# Editing a minibinder against a ubiquitin-like domain

The target is a ubiquitin-like domain-containing protein from Percomorphaceae fishes, possibly just one domain of it.

Target sequence: MLIGSLFLSLFNLQGQKSTYDIRPNETVRNFKTKVQQREGVPADQQRLLYQSRQLEDGKLLSDYNIKALDTINMTGRLRGGFVLSLS

The site spans several strands and loops, where hydrophobic side chains lie among charged ones. The binder is a helical, 93-residue miniprotein that meets it with its first two helices.

Starting binder sequence: SEAEDIISGMRAALKDKPDPDNDDIIQALESKENPDIKRLARAFKRRSRRAKRRAKSKKELRRLERRVLKRALRDMERYAKNGGKLDPSMLSD

Predicted starting complex, target first:
Amino acid sequence: MLIGSLFLSLFNLQGQKSTYDIRPNETVRNFKTKVQQREGVPADQQRLLYQSRQLEDGKLLSDYNIKALDTINMTGRLRGGFVLSLS
Amino acid sequence: SEAEDIISGMRAALKDKPDPDNDDIIQALESKENPDIKRLARAFKRRSRRAKRRAKSKKELRRLERRVLKRALRDMERYAKNGGKLDPSMLSD
Repeated sequence: MLIGSLFLSLFNLQGQKSTYDIRPNETVRNFKTKVQQREGVPADQQRLLYQSRQLEDGKLLSDYNIKALDTINMTGRLRGGFVLSLS
Repeated sequence: SEAEDIISGMRAALKDKPDPDNDDIIQALESKENPDIKRLARAFKRRSRRAKRRAKSKKELRRLERRVLKRALRDMERYAKNGGKLDPSMLSD
């Protein structure tokens, strides 16, 4: 049975929330492309976390058991041993 | 279709969340290019704002906002069934 599309929210590096509709078989890479279109961050430089897990490009969003209106956080790269993120 | 994706997302929100934040869904719909979907989103937003003003408790707000989301879902379903054509009853309070 196919699970239909979901609304999913993203917090960017500035702590701003945006909501996307995603399809059930959407890859993380496709989602990063959608984020790039809205946020301007190149998909290959995006670090996206869901419940402390980093989303991997080769997996489906469904592999992470994401529920409707859950949030994903974009984080920055390490700087002096600290992760820069806003949520 | 775009409408079918939205319908699926609204249904999932009602199923997965006892207190969905309608503002999140409204923002997603307002970002769409289709002017009919934008009009439906504005009606949804007006009803959500009215629910927020009328609610006297957190419990009542949850109940009212769920009712508003269910109305938005029914309007989107009617829009899709009507061949992507708006009817004034979809936009009224």

All structures and binding effects here are predictions from computer-generated interfaces, not measurements. Each trial edits the template, meaning the best design so far.

## Trial 1: I6R + K17L

Binder Ile6, in helix 1, grazes target Phe7. The binder's loop residue Lys17 rests on target Leu69 and forms a salt bridge with Asp70. For this variant, predicted affinity declines sharply. The binder cannot be placed reliably, perhaps because a salt bridge is removed while a charge arrives beside an aromatic ring.

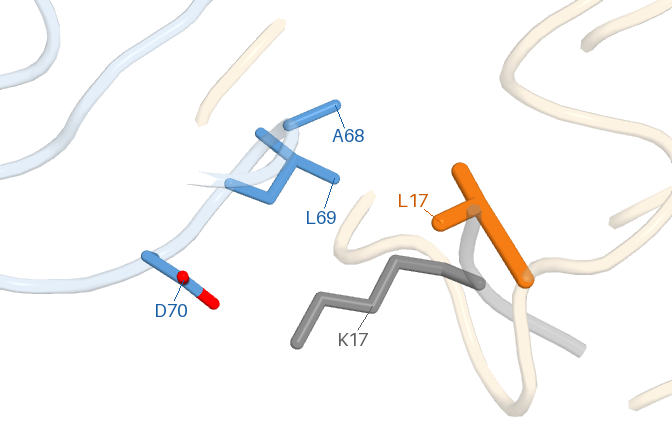
K17L overlaid on the template's pose, with the old side chain gray, the new one orange and target Ala68, Leu69 and Asp70 blue. These views use one predicted model apiece and draw its polar contacts as dashes; some don't hold up in repeat predictions, and the text doesn't count them.

## Trial 2: D24L + K32V

Binder Asp24, in helix 2, pairs with target Lys17, and binder Lys32, in a loop, with target Asp21. According to the structural model, these edits greatly decrease binding. No dependable complex emerges, plausibly because hydrocarbon side chains cannot replace either salt bridge.

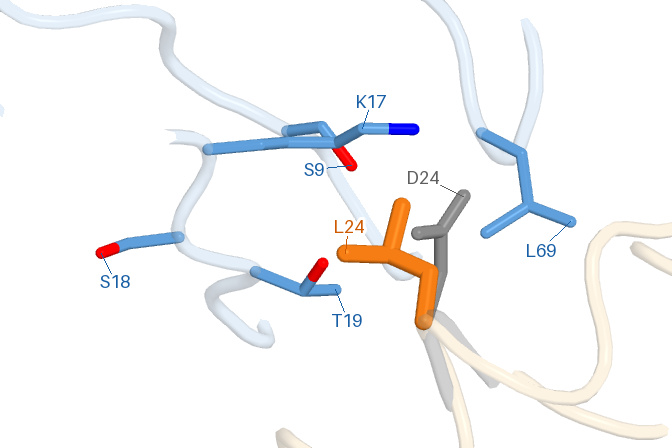
D24L overlaid near target Lys17 and Thr19.

## Trial 3: G9W + K17I + S31E + K32L

Binder Gly9 shares a backbone hydrogen bond with target Ser5, binder Ser31 skims target Arg38, and both lysines form salt bridges. Against the template, the variant's predicted binding is judged far worse. Its placement is uncertain; tryptophan may crowd the close backbone approach, compounding the loss of the lysines.

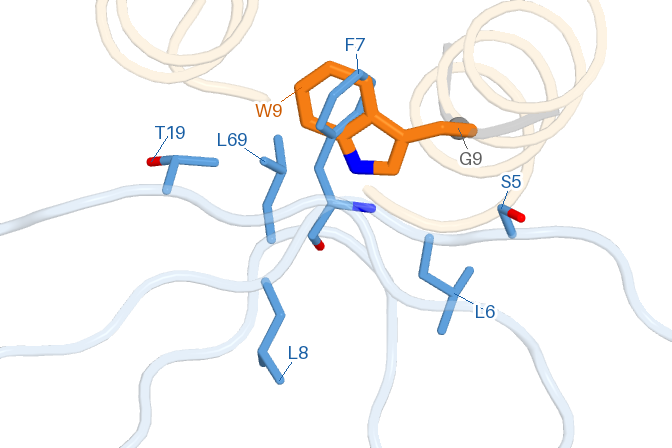
G9W overlaid near target Ser5, Leu6 and Phe7.

## Trial 4: A13D + K17R + Q27M + A28K

Binder Ala13 and Lys17 touch target Leu69, while binder Gln27 hydrogen-bonds to target Thr19 and binder Ala28 meets target Phe7 and Thr19. Computed affinity falls steeply. No clear binding mode remains, possibly because charged groups replace alanines facing hydrophobic surface.

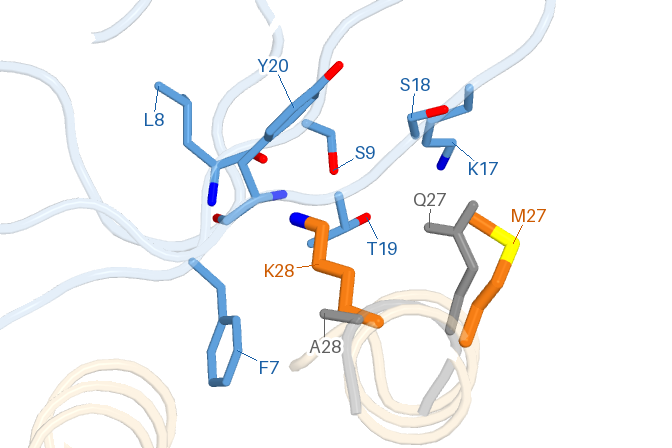
Q27M + A28K overlaid near target Phe7, Lys17 and Thr19.

## Trial 5: D5R + S8N + G9V + K32E

Binder Asp5, Ser8 and Gly9 all hydrogen-bond to target Ser5. Binder Asp5 and Lys32 pair with target Arg23 and Asp21, respectively. In the model, these edits greatly weaken binding. The pose is unresolved: both charge reversals could repel former partners, and valine may be too bulky.

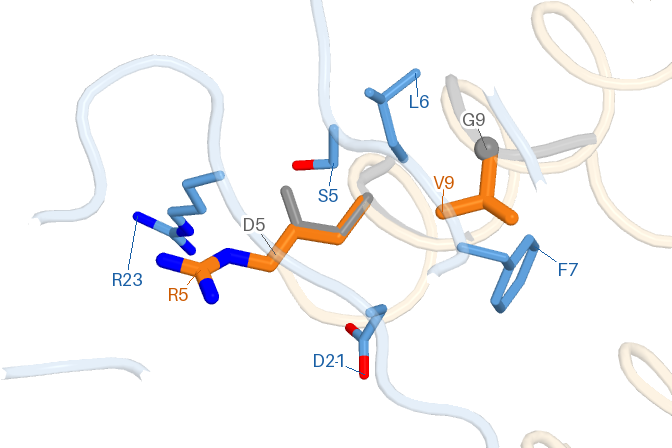
D5R + G9V overlaid near target Ser5, Asp21 and Arg23.

## Trial 6: S8D + S31D

Binder Ser8, in helix 1, lies against target Gly4 and Ser5, while binder Ser31, in helix 2, just reaches target Arg38. Compared with the template, predicted binding is better, and both edits are carried forward.

Binder Asp31 now forms a salt bridge with target Arg38. Binder Asp8 keeps its packing but loses serine's hydrogen bond, and binder Asp24 loses its backbone bond to target Thr19. The new charge pair is the likeliest benefit, though neither edit is tested alone.

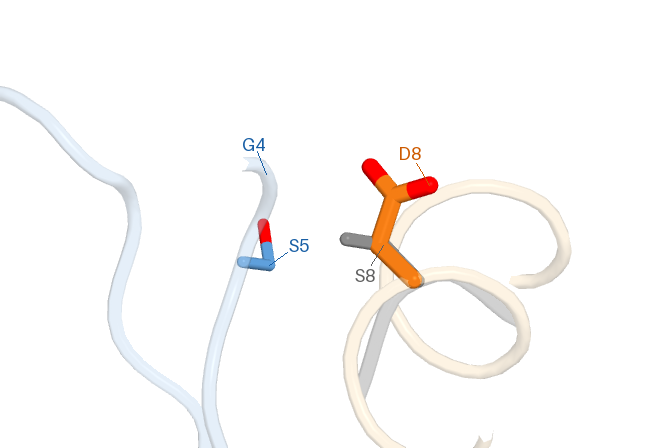
S8D beside target Gly4 and Ser5.

## Trial 7: D5Y + D24S + E60Q + E65N

Binder Asp5 pairs with target Arg23 but sits near the like-charged target Asp21. Binder Asp24 contacts target Lys17 and Thr19, while Glu60 and Glu65, in binder helix 4, make no steady target contact. For this variant, predicted affinity improves, and it becomes the template.

Binder Tyr5 lies against target Ser5, Arg23 and Pro24. Binder Ser24 hydrogen-bonds to target Lys17 and Thr19, and binder Asp21 takes over the salt bridge to that lysine. Helix 4 stays out of contact. Relieved repulsion and new bonds may together outweigh the losses, which include the backbone bond from binder Gly9.

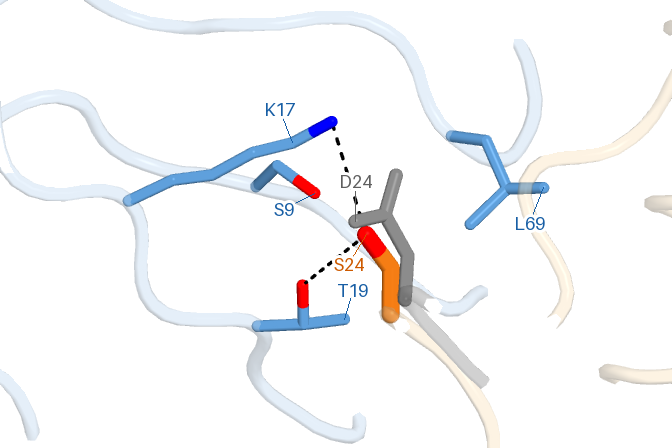
D24S beside target Lys17 and Thr19.

## Trial 8: M10L + R54K

Binder Met10, in helix 1, brushes target Phe7; Arg54, in binder helix 3, has no steady target partner. According to the model, the edits greatly decrease binding. Binder Leu10 sits against target Phe7 and binder Lys54 remains unengaged, so the contacts do not explain the drop.

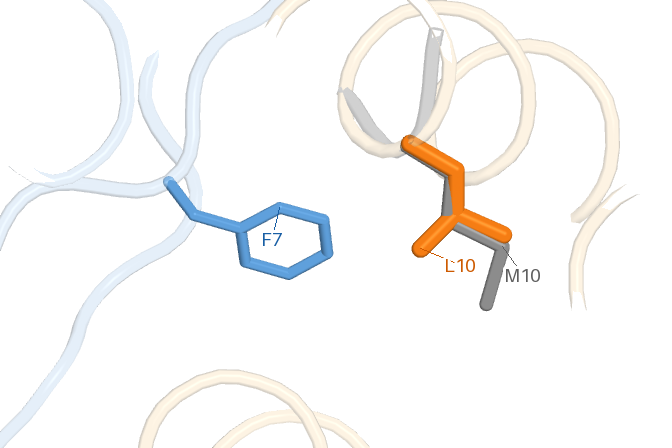
M10L beside target Phe7.

## Trial 9: A12G + D16N + I25L + A28T

Binder Ala12 grazes target Ala68, whose backbone hydrogen-bonds to binder Asp16. Binder Ile25 and Ala28 both touch target Phe7. Predicted binding is judged far worse than the template's. No reliable pose emerges; glycine may loosen helix 1, and the helix 2 edits may spoil the fit around the ring.

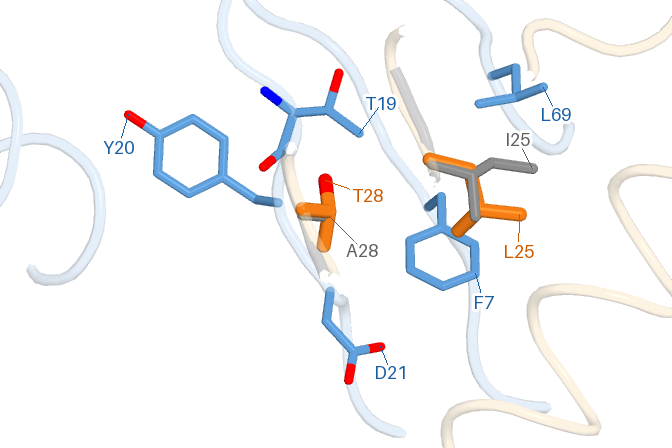
I25L + A28T overlaid near target Phe7, Thr19 and Leu69.

## Trial 10: M10E + I25V

Binder Met10 lies near target Phe7, and binder Ile25 spans target Phe7 and Leu69. Modelled affinity declines steeply. The interface is undefined, perhaps because this hydrophobic patch gains a charged neighbour while losing some of its cover.

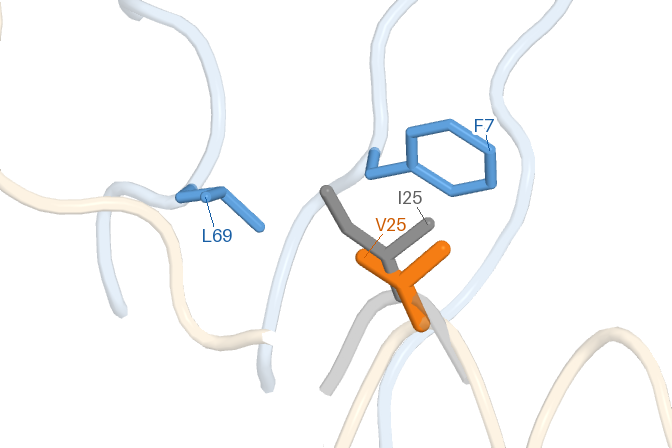
I25V overlaid near target Phe7 and Leu69.

## Trial 11: A12Y + D21N

Binder Ala12 lightly contacts target Ser5, Leu6 and Ala68, and the binder's loop residue Asp21 pairs with target Lys17. The model predicts that these edits greatly reduce binding. Placement is uncertain: tyrosine may not fit, and neutral asparagine cannot keep the salt bridge.

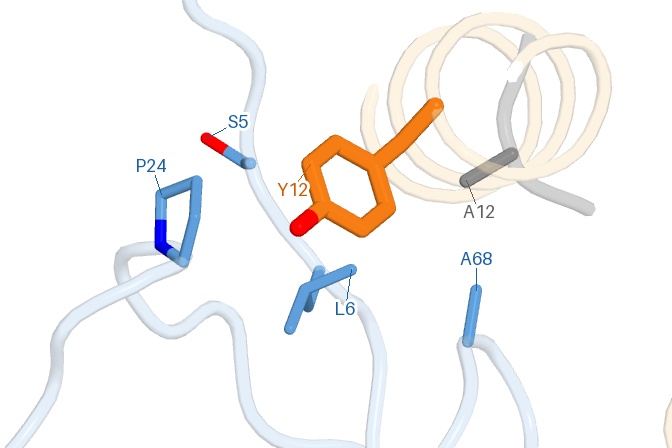
A12Y near target Ser5, Leu6 and Ala68.

## Trial 12: Y5D + D21N

Binder Tyr5 touches target Ser5, Arg23 and Pro24, while binder Asp21 pairs with target Lys17. Against the template, computed binding is much worse. No settled complex appears. Losing the ring may matter, but D21N, shared with the previous trial, is also a suspect.

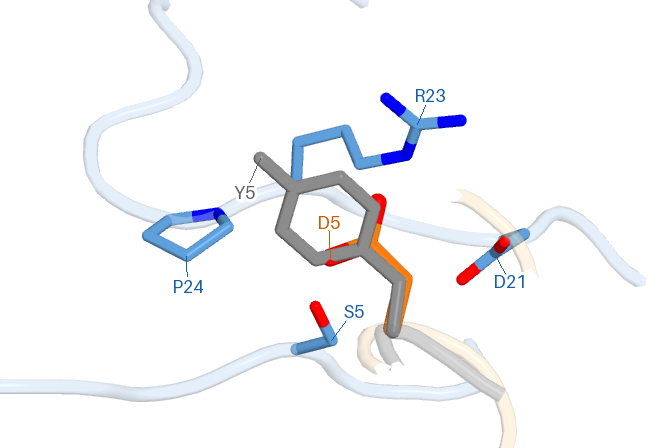
Y5D overlaid near target Ser5, Asp21 and Arg23.

## Trial 13: I6L + P20V

Binder Ile6 only skims target Phe7, as the binder's loop residue Pro20 does target Leu69. For this variant, predicted affinity improves, and both edits enter the template.

Binder Leu6 nestles against target Phe7 and Asp21, while binder Val20 stays peripheral. Binder Tyr5 gains hydrogen bonds to target Ser5 and Asp21, although binder Leu29 loses contact with target Phe7. Leucine branches farther from the backbone than isoleucine and may seat helix 1 better, but the loop edit could also contribute.

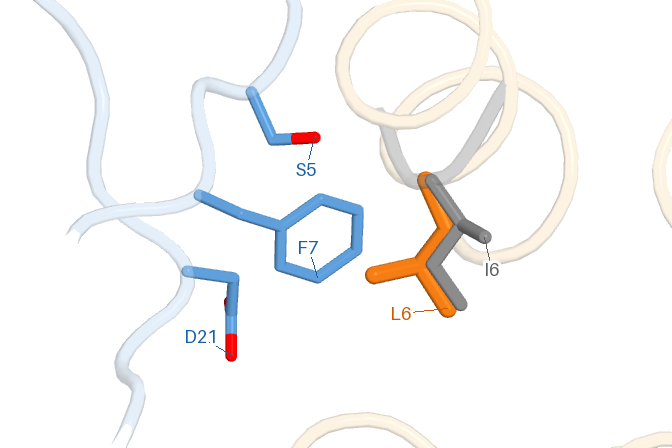
I6L beside target Ser5, Phe7 and Asp21.

## Trial 14: A12I + K32Y

Binder Ala12 brushes target Leu6 and Ala68, and binder Lys32 pairs with target Asp21. According to the model, the edits decrease binding sharply. The binder finds no dependable position, possibly reflecting crowding by isoleucine, the missing salt bridge, or both.

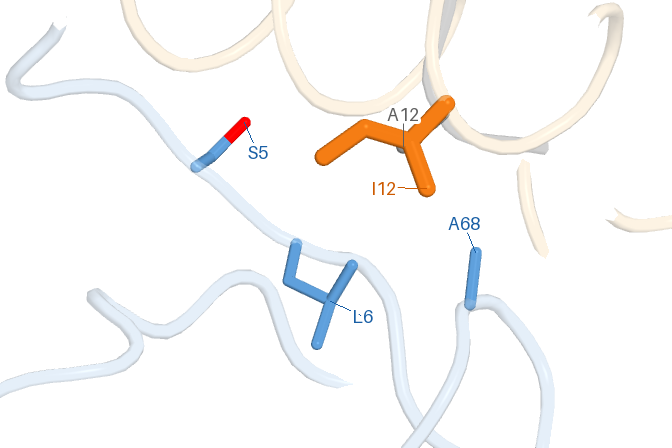
A12I overlaid near target Ser5, Leu6 and Ala68.

## Trial 15: L6Y + A12V + A13S + Q27D

Binder Leu6, Ala13 and Gln27 contact target Phe7, Leu69 and Thr19, respectively, and binder Ala12 grazes target Ala68. Predicted binding is judged far poorer than the template's. The pose is unclear; larger residues at binder positions 6 and 12 may push helix 1 away.

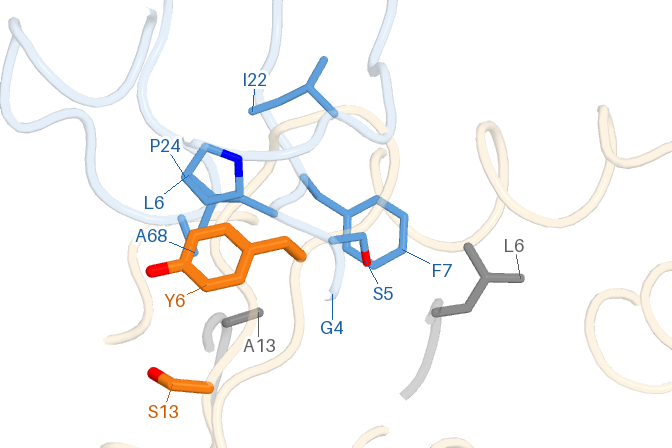
L6Y + A13S overlaid near target Ser5, Phe7 and Ala68.

## Trial 16: Y5F + K17I

Binder Tyr5 hydrogen-bonds to the side chain and backbone of target Asp21. Binder Lys17 bonds to the backbone of target Ala68 and pairs with target Asp70. Computed affinity declines greatly.

Both replacements still lie against the target, but those polar bonds vanish, and binder Ala13 and Asp16 lose contacts too. Hydrophobic packing apparently cannot make up for removing the hydroxyl and the charge together.

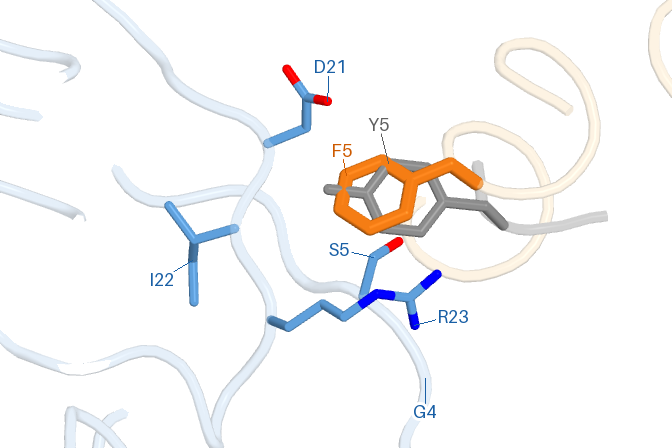
Y5F beside target Ser5, Asp21, Ile22 and Arg23.

## The resulting design

The best design comes from trial 13 and carries D5Y + I6L + S8D + P20V + D24S + S31D + E60Q + E65N. Its predicted binding is far better than the starting design's, and its interface is modelled with confidence.

Final binder sequence: SEAEYLIDGMRAALKDKPDVDNDSIIQALEDKENPDIKRLARAFKRRSRRAKRRAKSKKQLRRLNRRVLKRALRDMERYAKNGGKLDPSMLSD

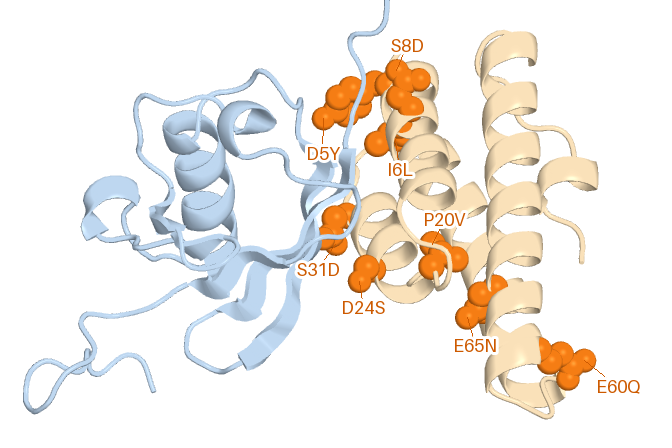
The whole final complex, with the target pale blue, the binder pale orange and side chains that differ from the start as orange spheres.

## What this target wants from a binder

The predictions favor a closely fitted hydrophobic centre, with binder Leu6, Met10, Ala13, Ile25 and Ala28 covering target Phe7 and Leu69. Around it, they favor complementary charges: binder Lys17 and Lys32 facing target Asp70 and Asp21, and binder Asp21 and Asp31 facing target Lys17 and Arg38. Hydrogen bonds from binder Tyr5, Asp16, Ser24, Gln27 and the Gly9 backbone complete the interface.

Because every trial combines edits, single-position preferences remain inferences. With that caution, the predictions favor keeping binder positions 9, 12, 13 and 28 small, keeping new charges out of the centre, and avoiding hydrophobic replacements for the lysines that form salt bridges.